# Interface variants of a nanobody designed against ribosomal protein uL22

The starting design was a 122-residue nanobody modelled against a largely helical face of the large ribosomal subunit protein uL22 from Xylella fastidiosa.

Target sequence: MEATAILRGARISPQKARLVAAQVRGLSAESAVNILRFSSKKAACLIKKVVESAIANAENNHGSNIDALKINTIIVDEGRMLKRFMARAKGRSSRIVKRSSHITVVVGPAK

Starting design: QVQLQESGGGLVQPGGSLRLSCAASGFTLSNHVVSWVRQAPGEGREWVSSIDVSRGSTFYDDSVKGRFTIARDNVKNTLYLLMDSLKSDDTAVYYCGTVIRRRSTGRYEPVWGQGTQVTVSS

All structures and changes in binding were computed, and none was measured. Residues were numbered sequentially along each chain, without an antibody numbering scheme.

The binder's Ser35, Val37, Trp47 and Trp112 gathered around target Phe38, while its Trp47, Ser50 and Phe59 covered target Ile35. Val33 of CDR1 lay against target Glu30, Ser31 and Asn34, and Asp52 of CDR2 hydrogen-bonded to target Ser31. In CDR3, Val99 and Pro110 met target Arg37, and Arg101 paired with target Glu59. Each mutant was built from and compared with the working design, the best obtained up to that point.

## 1. His32Ala

His32 in CDR1 only grazed target Glu30. Relative to the starting design, alanine here raised the predicted affinity greatly, and the edit was carried forward.

Ala32 remained just as marginal a contact, but binder Tyr108 gained a backbone hydrogen bond with target Glu52 and contact with Ile55, and binder Pro110 reached target Phe38. Removing the imidazole ring may therefore have acted indirectly, letting CDR3 settle against the target.

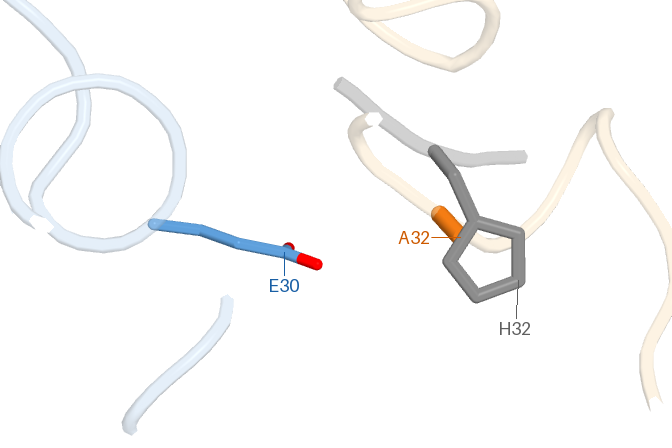
His32Ala beside target Glu30, with the old side chain in gray, the new one in orange and the target in blue. Each close-up shows one of several predicted models, with close polar atoms joined by dashes; the description keeps to bonds found in a majority of the models.

## 2. Val33Glu and Arg101Asn

Binder Val33 rested against target Glu30, Ser31 and Asn34, while binder Arg101 formed a salt bridge with target Glu59 and touched Ile66. When glutamate and asparagine were introduced, respectively, the predicted verdict for binding was severe impairment.

The mutant could not be placed reliably. A carboxylate beside target Glu30 and the loss of a salt bridge were both plausible causes, but their effects could not be separated.

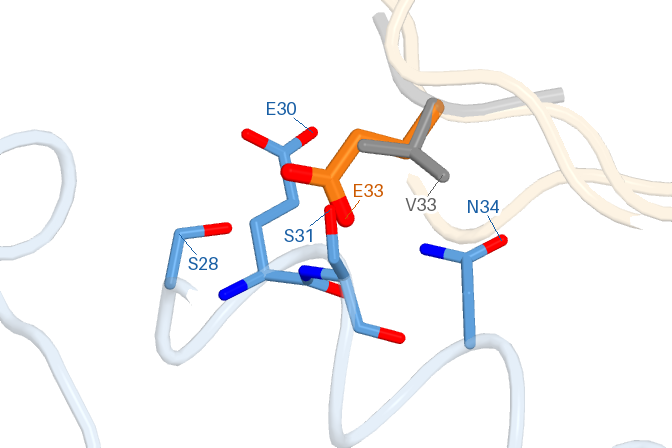
Val33Glu, superimposed on the earlier pose, with target Ser28, Glu30, Ser31 and Asn34.

## 3. Arg101Tyr

Tyrosine replaced Arg101, the CDR3 partner of target Glu59 and Ile66. Predicted binding after this edit was weaker.

The ring kept the Ile66 contact but offered Glu59 only a hydrogen bond, and binder Tyr108 lost its hold on target Glu52 and Ile55. A neutral hydroxyl was probably a poor substitute for a positive charge at this acidic site.

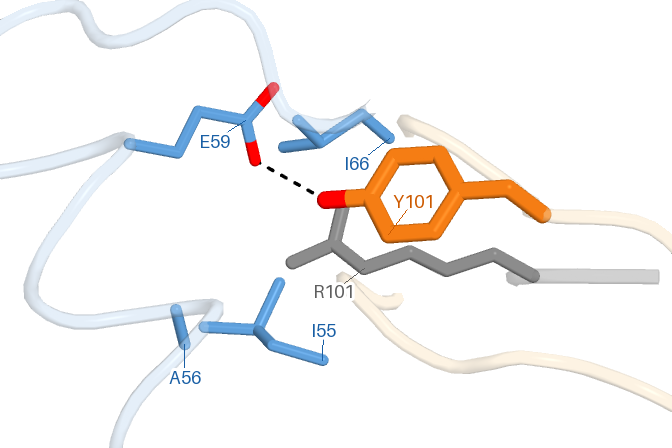
Arg101Tyr with target Ile55, Ala56, Glu59 and Ile66.

## 4. Pro110Glu

Pro110 in CDR3, which lay against target Arg37 and Phe38, was changed to glutamate. Compared with the working design, the computed affinity was greatly lowered.

No dependable binding orientation emerged. Although glutamate could in principle pair with Arg37, proline's compact nonpolar ring and its restraint of the backbone apparently mattered more.

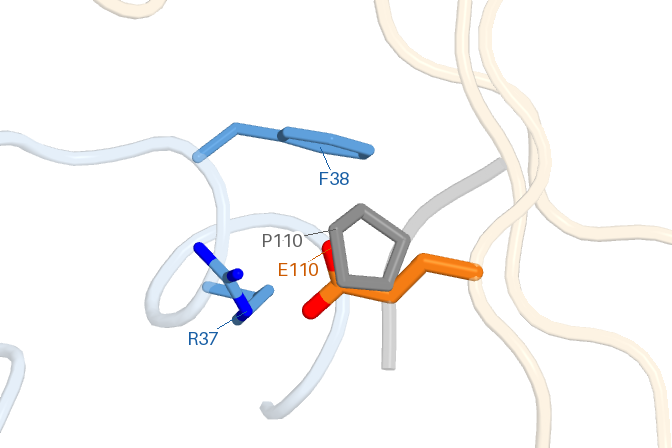
Pro110Glu, overlaid on the earlier pose, with target Arg37 and Phe38.

## 5. Gly97Val

Gly97, at the base of CDR3, made only glancing contact with target Phe38. With valine introduced, the prediction was for impaired binding.

Val97 pressed against Phe38, but binder Tyr108 lost its backbone hydrogen bond with target Glu52. The added side chain may have shifted the loop at a cost greater than the value of the new contact.

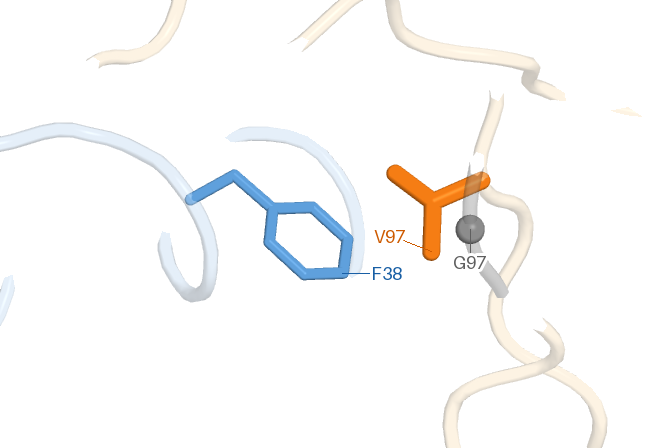
Gly97Val beside target Phe38.

## 6. Asn31Tyr and Gly97Val

This mutant combined tyrosine at Asn31, a CDR1 residue that brushed target Glu30, with valine at binder Gly97, near target Phe38. Modelled binding after both edits was much weaker.

Tyr31 found no stable partner, and Val97 again met Phe38. Binder Ser35 lost contact with target Phe38, binder Arg55 its salt bridge with target Glu30, and binder Phe59 its contact with target Ser31. Since Gly97Val alone had cost less, the tyrosine probably added to the damage, at least in this combination.

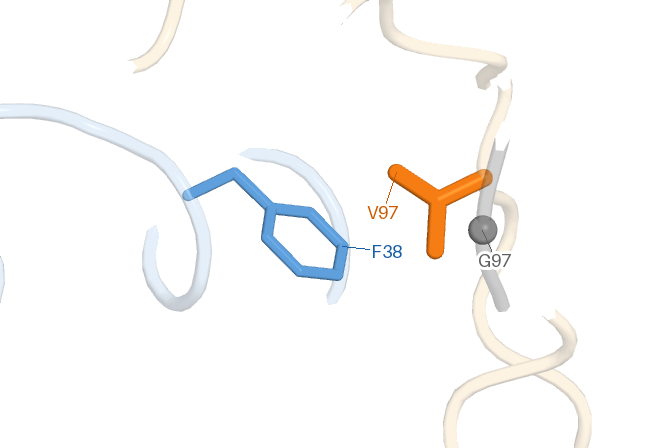
Gly97Val in the double mutant, with target Phe38.

## 7. Arg55Ser

Arg55 in CDR2 touched target Ser28, formed a salt bridge with Glu30 and hydrogen-bonded to the backbone of Asp67. Against the working design, serine lowered the expected affinity sharply.

The placement of this mutant was uncertain. Serine, short and uncharged, presumably could neither span these target residues nor complement Glu30.

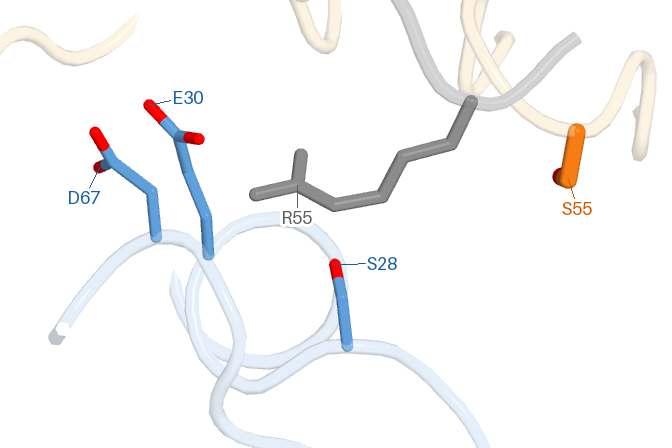
Arg55Ser with target Ser28, Glu30 and Asp67.

## 8. Tyr108Asp

Tyr108 in CDR3 lay across target Val33, Glu52 and Ile55 and made backbone hydrogen bonds with Lys48 and Glu52. When aspartate was introduced, the computed verdict was a large impairment of binding.

The model gave no trustworthy pose. The edit probably both stripped aromatic cover from a nonpolar patch and placed a like charge near target Glu52.

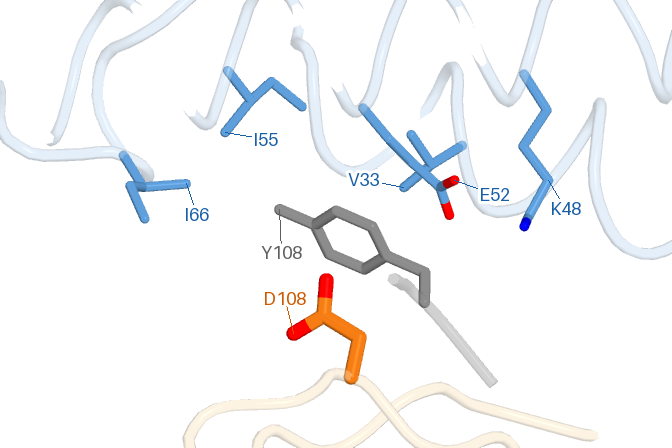
Tyr108Asp, superimposed on the earlier pose, with target Val33, Lys48, Glu52, Ile55 and Ile66.

## 9. Asn31Lys and Asp52Thr

Lysine replaced binder Asn31, at the fringe of target Glu30, and threonine replaced binder Asp52, which hydrogen-bonded to target Ser31. Binding after these edits was predicted to be far weaker.

The complex was too uncertain for contacts to be assigned. Branched threonine may have failed to reproduce the aspartate's hydrogen bond, but a contribution from the lysine could not be excluded.

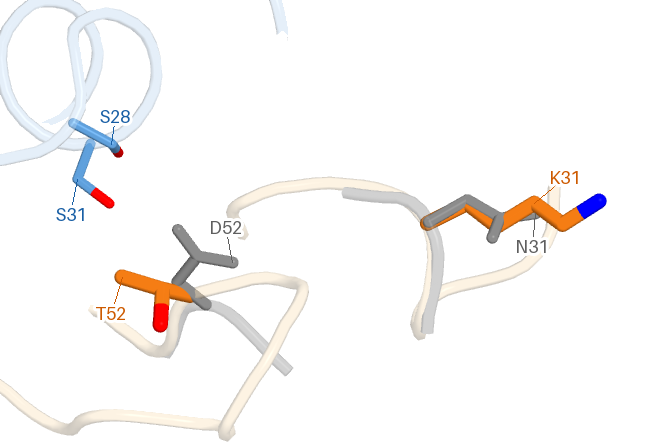
Asp52Thr and Asn31Lys, overlaid on the earlier pose, with target Ser28 and Ser31.

## 10. Phe59Leu and Tyr108His

Phe59 in CDR2 covered target Leu27, Ser31 and Ile35, and binder Tyr108 covered target Val33, Glu52 and Ile55. With leucine and histidine in their places, the predicted affinity fell far below that of the working design.

No reliable arrangement was obtained. Both edits shrank side chains facing hydrophobic target residues, so either or both could have been responsible.

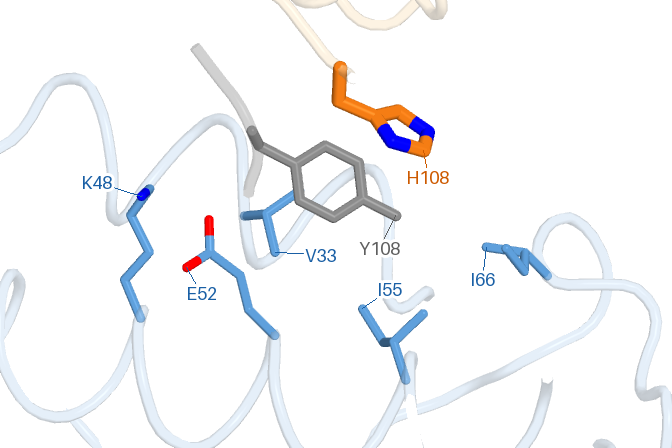
Tyr108His, set on the earlier pose, with target Val33, Lys48, Glu52, Ile55 and Ile66.

## 11. Pro110Thr

Binder Pro110 contacted both Arg37 and Phe38 of the target. Once threonine was introduced, the modelled result was heavily impaired binding.

Thr110 retained only Phe38. Binder Tyr108 also lost its backbone hydrogen bond with target Glu52 and its contact with Ile55, and binder Arg55 no longer paired with target Glu30. Together with Pro110Glu, this suggested that proline held CDR3 in a shape on which the wider interface depended.

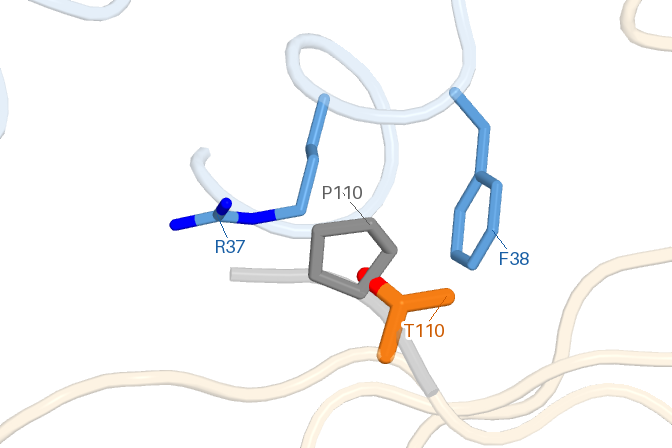
Pro110Thr with target Arg37 and Phe38.

## 12. Val99Ala and Ile100Val

Two CDR3 residues were shortened, Val99 to alanine and Ile100 to valine. The first had touched target Asn34, Arg37 and Phe38, and the second had no persistent partner. Predicted binding after the edits was stronger, and both entered the working design.

Ala99 gave up Phe38, kept Asn34 and Arg37, and made a backbone hydrogen bond with Asn34, as Val99 had in the starting design. Val100 remained out of steady contact. A smaller residue at 99 may have let the backbone approach more closely, although neither edit was tested alone.

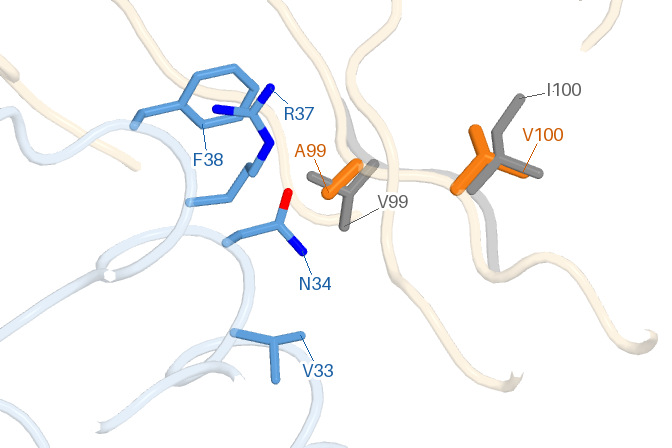
Val99Ala and Ile100Val with target Val33, Asn34, Arg37 and Phe38.

## 13. Gly97Ser

Binder Gly97, still scarcely in contact with target Phe38, was changed to serine. Relative to the updated working design, the computed affinity was greatly lowered.

Ser97 touched Phe38 and hydrogen-bonded to target Arg37. However, binder Ala99 parted from target Asn34, and framework Arg45 lost its backbone hydrogen bond with target Ser40. Even a small side chain here seemed to unseat other interactions.

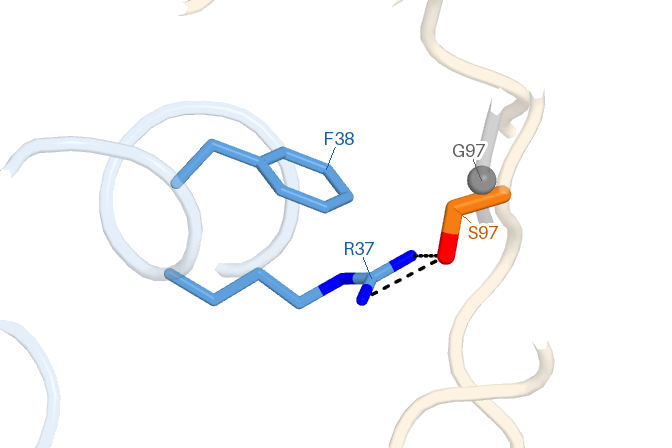
Gly97Ser with target Arg37 and Phe38.

## 14. Tyr108Trp

Binder Tyr108 engaged target Val33, Lys48, Glu52 and Ile55. When tryptophan was introduced, the predicted verdict for binding was impairment.

Trp108 kept target Val33 but exchanged the other partners for Glu30 and Ile66, while binder Ala99 lost its packing against target Asn34 and Arg37. The larger indole probably could not fit where tyrosine had lain.

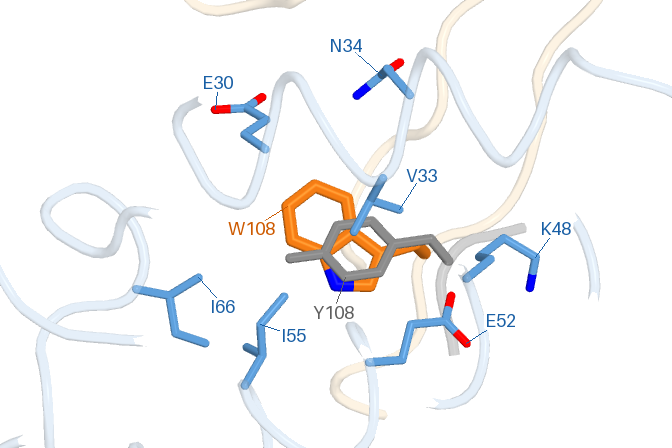
Tyr108Trp with target Glu30, Val33, Asn34, Lys48, Glu52, Ile55 and Ile66.

## 15. Gly97Tyr

Tyrosine replaced binder Gly97, which skimmed target Phe38. Expected binding after this edit was much weaker.

The mutant had no well-defined position on the target. As with valine and serine, the site probably either lacked room for a side chain or required glycine's backbone freedom.

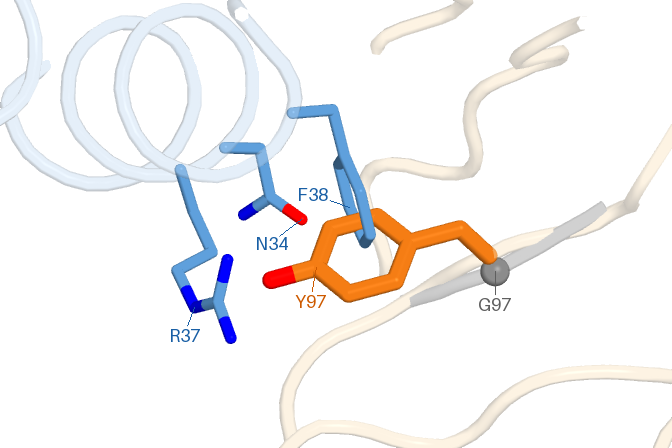
Gly97Tyr, superimposed on the earlier pose, with target Asn34, Arg37 and Phe38.

## 16. Arg55Phe

Binder Arg55, which linked target Ser28, Glu30 and Asp67, was changed to phenylalanine. Compared with the working design, the modelled affinity was lowered.

Phe55 leaned on target Ser28 and Lys70 but made neither of arginine's polar bonds. Binder Asp52 gained packing against target Ser31, whereas binder Arg45 lost its bond with target Ser40. The ring's bulk may explain why it fared better than serine while falling short of arginine.

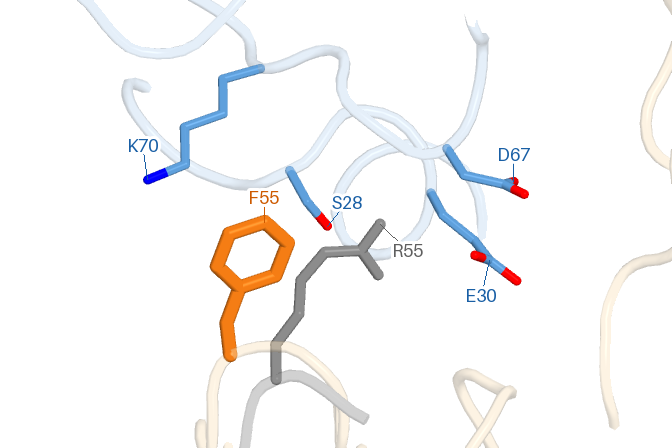
Arg55Phe with target Ser28, Glu30, Asp67 and Lys70.

## 17. Ser54Arg

Ser54 in CDR2 made no lasting contact with the target. With arginine introduced, the predicted verdict for binding was improvement, and the edit was retained.

Arg54 lay against target Asp67 and formed a salt bridge with it. The long cationic side chain apparently reached a carboxylate beyond the range of serine.

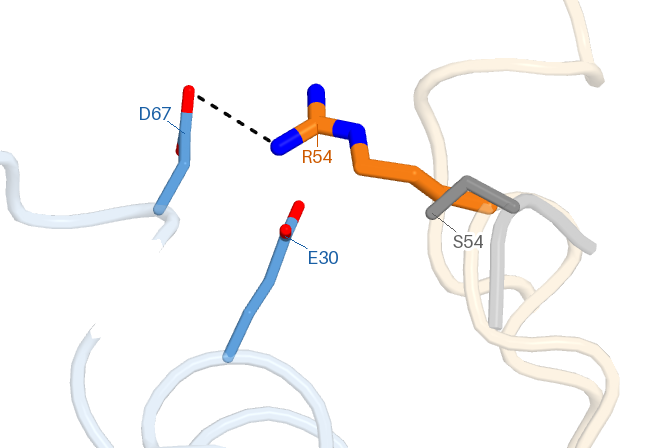
Ser54Arg with target Glu30 and Asp67.

## The resulting design and the preferences of the target

The best design carried His32Ala, Ser54Arg, Val99Ala and Ile100Val. It was predicted to bind far better than the start, with a confidently modelled interface.

Final design: QVQLQESGGGLVQPGGSLRLSCAASGFTLSNAVVSWVRQAPGEGREWVSSIDVRRGSTFYDDSVKGRFTIARDNVKNTLYLLMDSLKSDDTAVYYCGTAVRRRSTGRYEPVWGQGTQVTVSS

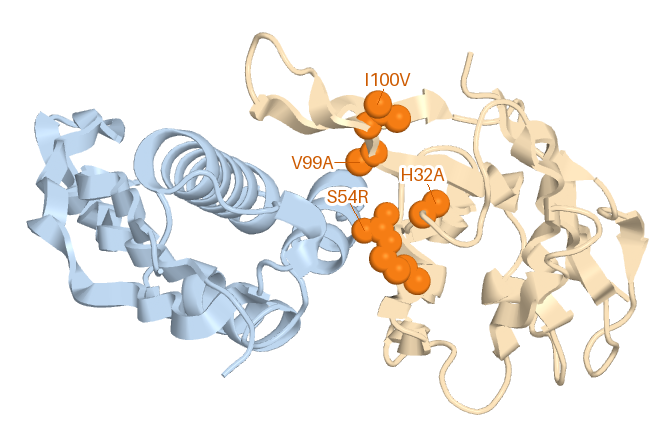
The whole final complex, with the target in pale blue, the binder in pale orange and side chains differing from the start as orange spheres.

The predictions favored a largely nonpolar centre, with binder Ser35, Val37, Trp47, Pro110 and Trp112 around target Phe38, and binder Trp47 and Phe59 over target Ile35. Of these, only Pro110 was varied alone, and both replacements fared far worse. At binder position 108, facing target Val33, Glu52 and Ile55, tyrosine was preferred to an acid or a larger ring.

Around this centre, the models favored long, positive side chains opposite the target's acids: binder Arg54 with Asp67, Arg55 with Glu30 and Arg101 with Glu59. Binder Arg107 also paired with target Glu52 in the final model, but was never varied. Keeping binder Val33 and Asp52 appeared prudent, although that evidence came only from double mutants.

Elsewhere on the binder, the predictions favored small residues: alanine at 32, glycine at 97, and alanine at 99 together with valine at 100. They disfavored adding any of the tested side chains at 97, removing the charge at 55 or 101, and gaining a local contact at the expense of existing backbone hydrogen bonds.